Client: My target is an MPN domain-containing protein from Sorangium cellulosum: MRRRGRAPAEGLPSARVARTLGPRLASLVHEELWIAALDAHGRVRETRLLARGSDDALYVGRSTVLRRALDMAAHSFVLAHNHPSGDPTPTREDEAMTLELRHVGSELQVPLTAHVIVTPSGRYAAVHE

The starting binder is a nanobody: QVQLQESGGGLVQAGGSLRLSCAASGITISGNVLAWYRQTPGKQRERIAIIIEDGFAKYVDSVKGRFTISRDDAKNTMYLQMNSLIPEDTAVYYCNLSEYVGGKATKFWGRGTQVTVSS

Structure prediction before any mutation:
Amino acid sequence: MRRRGRAPAEGLPSARVARTLGPRLASLVHEELWIAALDAHGRVRETRLLARGSDDALYVGRSTVLRRALDMAAHSFVLAHNHPSGDPTPTREDEAMTLELRHVGSELQVPLTAHVIVTPSGRYAAVHE
Amino acid sequence: QVQLQESGGGLVQAGGSLRLSCAASGITISGNVLAWYRQTPGKQRERIAIIIEDGFAKYVDSVKGRFTISRDDAKNTMYLQMNSLIPEDTAVYYCNLSEYVGGKATKFWGRGTQVTVSS
Repeated sequence: MRRRGRAPAEGLPSARVARTLGPRLASLVHEELWIAALDAHGRVRETRLLARGSDDALYVGRSTVLRRALDMAAHSFVLAHNHPSGDPTPTREDEAMTLELRHVGSELQVPLTAHVIVTPSGRYAAVHE
Repeated sequence: QVQLQESGGGLVQAGGSLRLSCAASGITISGNVLAWYRQTPGKQRERIAIIIEDGFAKYVDSVKGRFTISRDDAKNTMYLQMNSLIPEDTAVYYCNLSEYVGGKATKFWGRGTQVTVSS
């Protein structure tokens, strides 16, 4: 039987964050955007809410995300949000944000390693995996 | 046509200071990512400082505490204040602007300005 997501414990950052935040995100009726700070070994060390519940929540700026990752002393970070509709497909905006943050995060030496979308069923998709 | 023009380079004694400027035309720096790179002969360009739209900046260890990147969006100009210069800082310095459209970066470069630090 195929496991949901990637291999446990030694798996991808997306799978580790989906395990940590998935239950909360799957239960929500509104969108939330979360950041997970990873340590040098890729363990999820801390998660924080970045934005909640509106189209304005999806306009969190680059500097805000990166400053939060640095405030959390992240070695690297993962973004996670939910699609209450049940459709895990990234929007064009999700894709653009992910690519931009990957590039700028790497230049600032605090890379974005995954962006995860969680649905009510508990399944998840990673943007550009 | 996008142009980036560095100025302020020159010859300076060790321990001295220089301020580099990068004036942009054909594009606004507001909302874009800016950086300074330097290159010594025979080596790849090294990014030494980066600054994003709200002024948050980061530096490589070799210049941290001595160099300060800043931006003046109203004048469409970026700066690099270089203090406590050492001969190892001798290089051509380039300004860089990264514009993001749909998440894809387009990078623009200046022609470079020479900084020479004598002992």

How does it sit?

Consultant: All structures and outcomes here are computed predictions, not assay measurements. Numbering runs sequentially along each chain.

The nanobody covers a mostly helical patch. In CDR2, E53 and D54 form salt bridges with target R62 and R67, while I50, I52 and F56 rest against the surface and K58 hydrogen-bonds to the backbone of target L108. Framework R47 pairs with target E107, and CDR3's Y100 lies on target E100, H103 and V104.

Client: What does G31Q+K58R do?

Consultant: It ranks better and becomes the parent sequence, the baseline for comparison. Position 31 in CDR1 keeps its backbone hydrogen bond to target R62, and R58 holds target L108 as lysine did. Binder I52 gains contact with L108, but little else explains the gain, and neither substitution can be credited alone.

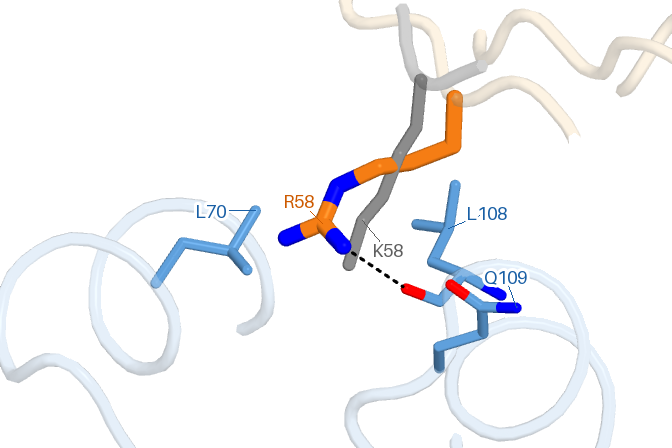
K58R near target L70, L108 and Q109, with the old side chain gray, the new one orange and target residues blue. The close-ups each come from a single predicted structure, whose polar contacts are dashed; the description keeps to bonds found in a majority of the models.

Client: And F56L?

Consultant: This candidate outperforms the parent in silico and is carried forward. The ring touched target L70 and L108, whereas leucine meets L66, R67 and L70. A smaller, flexible hydrophobic side chain probably fits more closely along that helix.

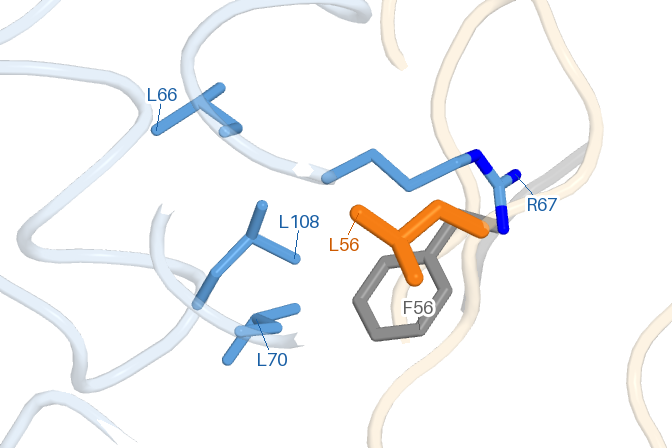
F56L beside target L66, R67, L70 and L108.

Client: What about G103I, in CDR3?

Consultant: It ranks worse, so glycine stays. Glycine only grazed target A96, L99, E100 and H103, and isoleucine presses against L99. That contact does not explain the loss, though the loop may need glycine's flexibility.

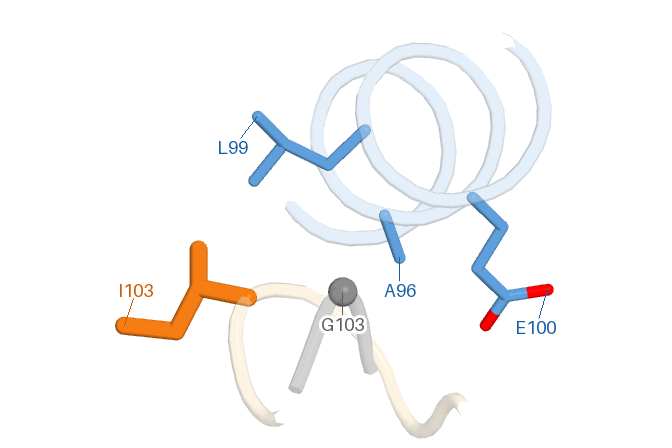
G103I beside target A96, L99 and E100.

Client: How does I50V+Y100F fare?

Consultant: The pair is predicted to stabilize the complex, and both enter the parent sequence. Position 50 shifts from target E107 to L108, a more natural hydrophobic partner. F100 loses tyrosine's hydrogen bond to E107 and trades target V104 for L99, keeping E100 and H103.

Binder V33, I52 and E53 gain packing on target E107, V104 and R62 respectively, while D54 loses its salt bridge. Improved packing may outweigh the lost polar contacts.

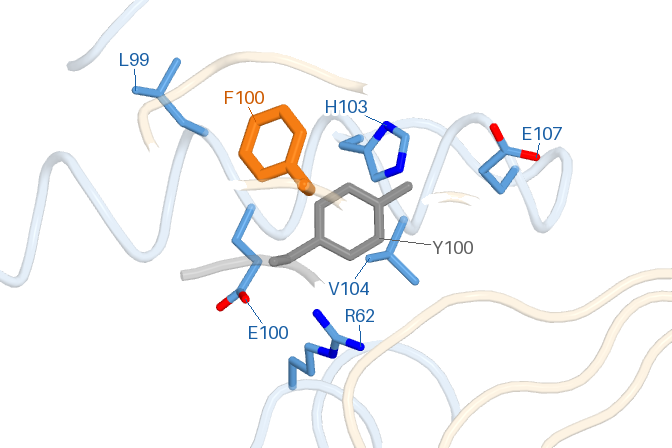
Y100F among target R62, L99, E100, H103, V104 and E107.

Client: What happens with E53Q+L56E?

Consultant: It ranks far worse and is dropped. No reliable binding arrangement emerges, so the new contacts are unknown. Glutamine removes the charge that paired with target R62, and glutamate puts a charge where L56 nestled against target L66, R67, L70 and L108. Either could be costly.

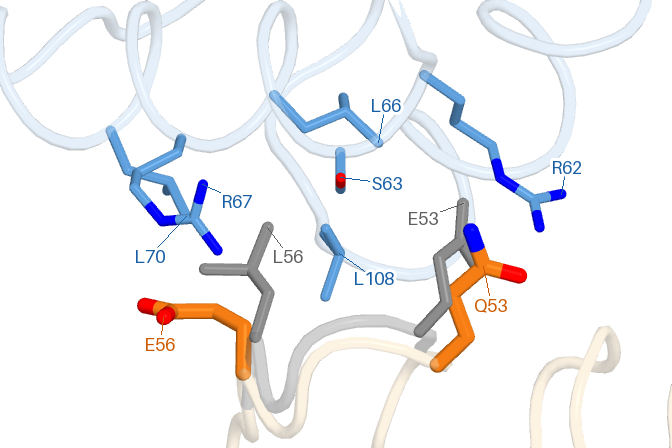
E53Q+L56E near target R62, S63, L66, R67, L70 and L108.

Client: And L56I+G103K?

Consultant: This candidate underperforms badly in silico, leaving the parent unchanged. I56 touches target S63, R67 and L108 but gives up L66 and L70, perhaps because isoleucine branches closer to the backbone. K103 leans on target L99, and binder S98 loses its hydrogen bond to target H103. This pair alone cannot apportion the loss.

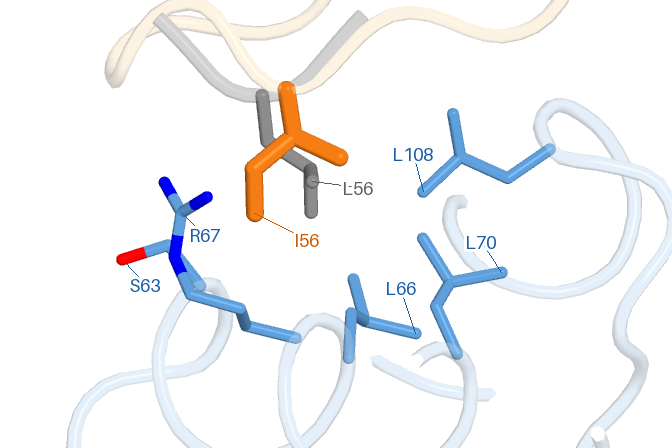
L56I beside target S63, L66, R67, L70 and L108.

Client: What about L56F+R58K?

Consultant: Restoring those starting residues ranks far worse, so L56 and R58 remain. F56 keeps target R67 and L70 but misses L66 and L108. K58 retains the backbone hydrogen bond but loses arginine's contact with L70.

Binder D54 regains its salt bridge and A105 reaches target H103, yet I52 leaves target V104, and D54 and S98 each lose a hydrogen bond. The result agrees with the earlier preference for leucine at 56.

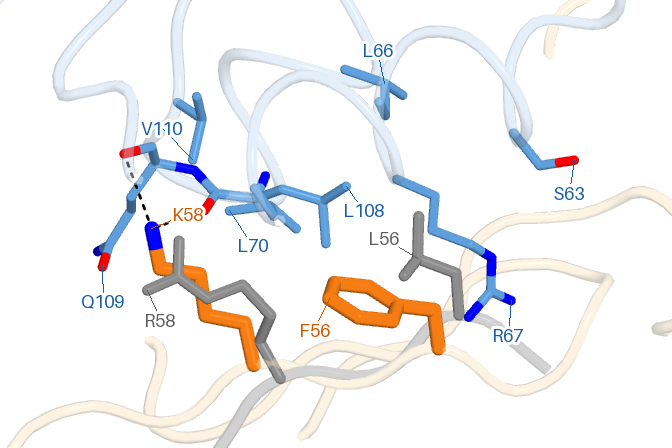
L56F+R58K near target L66, R67, L70, L108 and Q109.

Client: How does E53L+D54S do?

Consultant: It is predicted to destabilize the complex greatly and is set aside. E53 formed a salt bridge with target R62, and D54 hydrogen-bonded to target S63 and, through a backbone contact, R67. Their replacements only brush those residues, and binder Q31 loses its bond to R62. This arginine-bearing helix seems to favor acidic partners.

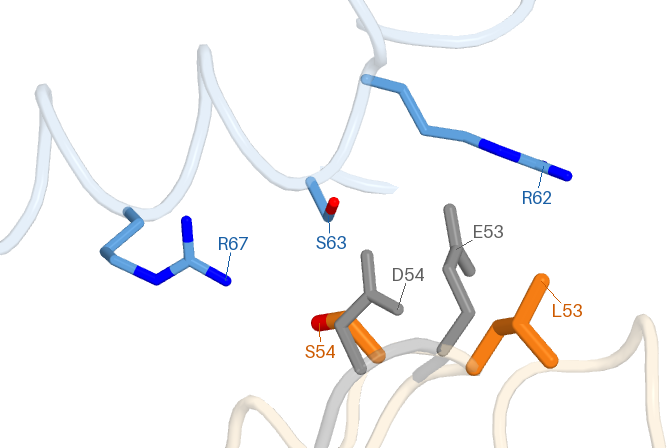
E53L+D54S facing target R62, S63 and R67.

Client: And Q31G+F100Y?

Consultant: It ranks worse, so the parent stands. Glycine preserves the backbone bond to target R62. Tyrosine lies on target H103 and V104, without phenylalanine's contacts to L99 and E100. That shift could matter, but the effect of Q31G cannot be separated from it.

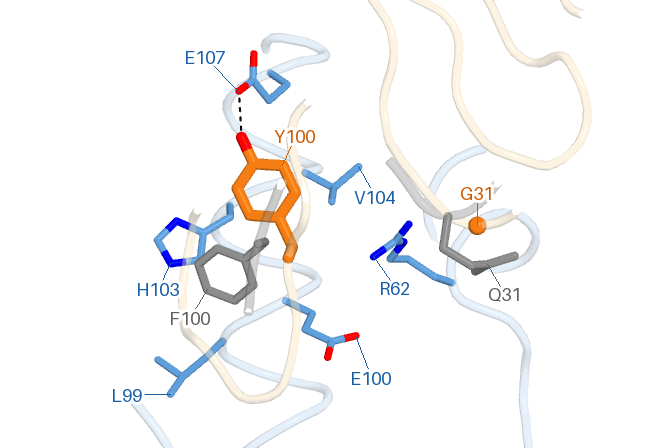
Q31G+F100Y near target R62, L99, E100, H103 and V104.

Client: What does I52V+F100I give?

Consultant: The candidate underperforms in silico and is not kept. V52 touches target L108 instead of S63 and V104. I100 exchanges target L99 for V104 and gains a backbone hydrogen bond to R62.

Binder V50, D54 and A105 add contacts, but E53 loses its packing and S98 its hydrogen bond. The smaller side chains may let the interface settle less favorably.

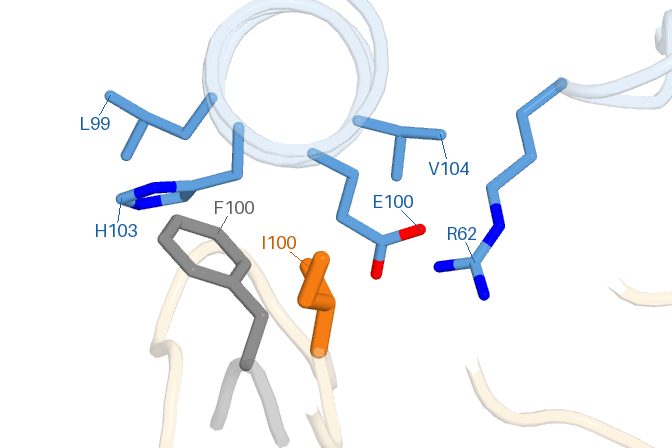
F100I among target R62, L99, E100, H103 and V104.

Client: What about D54S+S98V?

Consultant: It ranks far worse, with no dependable placement on the target, and both are discarded. Valine cannot make the side-chain hydrogen bond serine can offer target H103, and serine at 54 removes the acid beside target S63 and R67. Weakening polar contacts on both helices is a plausible cause.

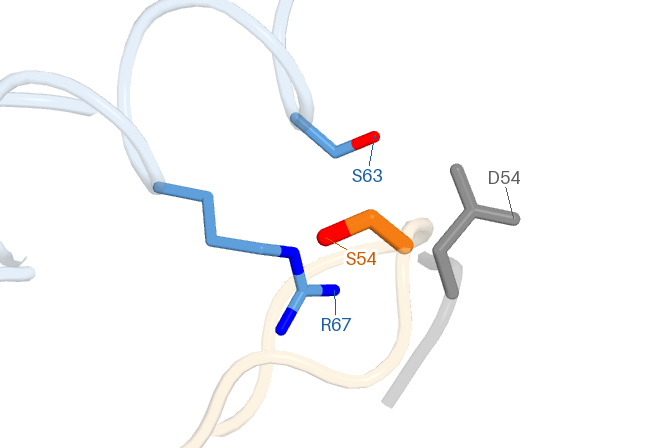
D54S, laid onto the parent's pose, beside target S63 and R67.

Client: And G103K alone?

Consultant: Lysine ranks worse, and glycine stays. It rests on target L99, and binder D54 recovers its salt bridge, but S98 loses target H103 and E53 loses S63. As with isoleucine, reaching L99 from here brings no net benefit. The drop is smaller than with L56I+G103K, suggesting L56I added a cost.

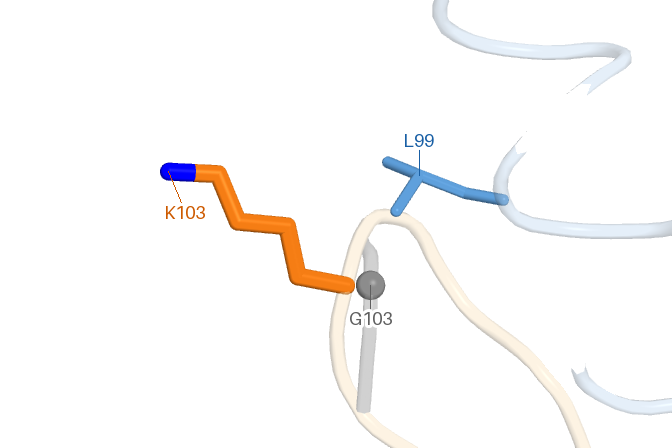
G103K beside target L99.

Client: How does D54T+F100L compare?

Consultant: The pair is predicted to destabilize the complex, so neither is adopted. T54 keeps the hydrogen bond to target S63 but loses the one to R67. L100 holds target E100 and H103 but not L99. Binder R58 gains a bond to the backbone of target Q109, which apparently cannot offset these losses and E53's lost packing.

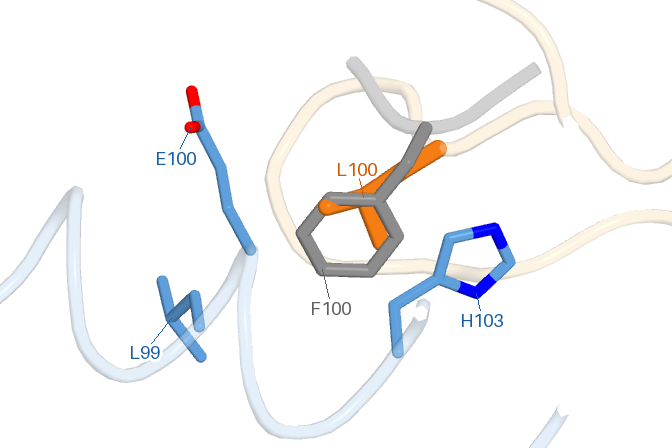
F100L beside target L99, E100 and H103.

Client: And N32L+R58L?

Consultant: It underperforms by a wide margin in silico and is dropped. N32 in CDR1 only skimmed target R62, and L32 finds no stable partner. L58 touches target L108 but cannot donate arginine's hydrogen bond, and it loses L70. Binder E53 also loses packing, though D54 regains its salt bridge. The missing hydrogen bond is a likely contributor, but is not isolated.

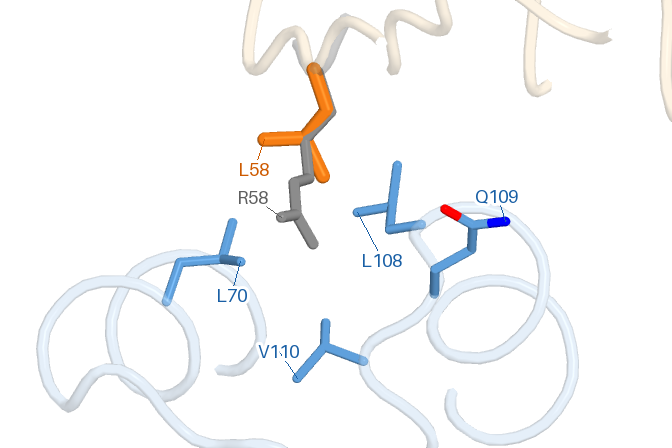
R58L near target L70, L108, Q109 and V110.

Client: What happens with L56Q+F100G?

Consultant: It ranks far worse, yields no trustworthy pose and is not kept. Glutamine brings a polar group to the target's leucine patch, while glycine removes the ring that covered target L99, E100 and H103. Both hydrophobic anchors are probably compromised.

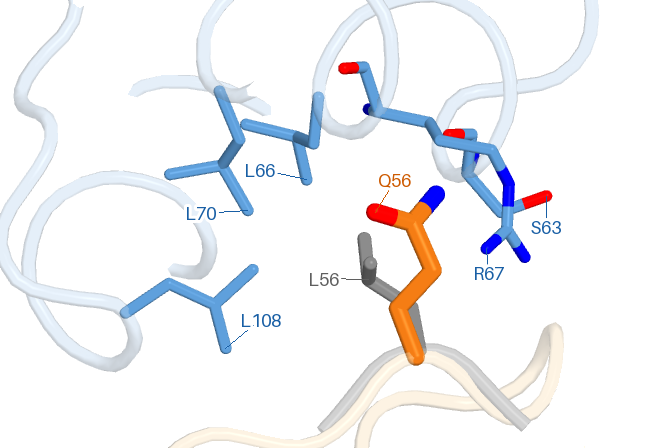
L56Q, laid onto the parent's pose, near target S63, L66, R67, L70 and L108.

Client: Which design comes out best overall?

Consultant: The one carrying G31Q+I50V+F56L+K58R+Y100F, which ranks far better than the start and has a confidently predicted interface: QVQLQESGGGLVQAGGSLRLSCAASGITISQNVLAWYRQTPGKQRERIAVIIEDGLARYVDSVKGRFTISRDDAKNTMYLQMNSLIPEDTAVYYCNLSEFVGGKATKFWGRGTQVTVSS

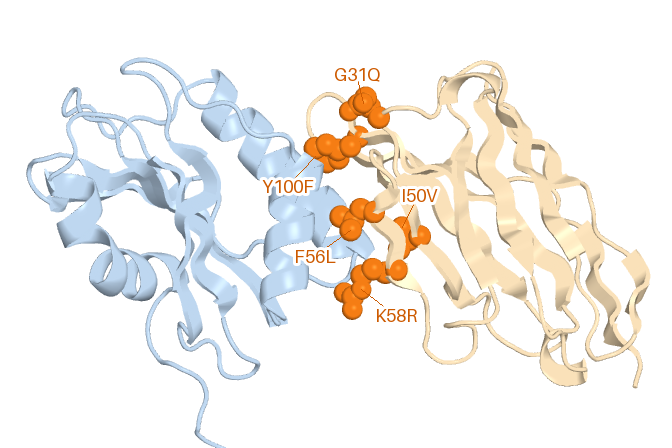
The final complex, with the target pale blue, the binder pale orange and side chains that differ from the start as orange spheres.

Client: So what does this target want from a binder?

Consultant: The predictions favor hydrophobic packing bordered by matched polar groups. The clearest preference is binder L56, against target L66, R67, L70 and L108. Binder F100 covers target L99, E100 and H103, while V33, V50 and I52 cover the area around target V104 and L108.

On the polar side, they favor acidic E53 and D54 facing target R62, S63 and R67, R58 bonding to the backbone of target L108, and S98 bonding to target H103. Binder R47 and K107 pair with target E107, though neither is varied.

They disfavor bulky replacements for binder G103 and phenylalanine at 56. Less certainly, because the evidence comes from paired substitutions, they argue against isoleucine or polar residues at 56, shrinking F100, and removing the charges at 53, 54 and 58.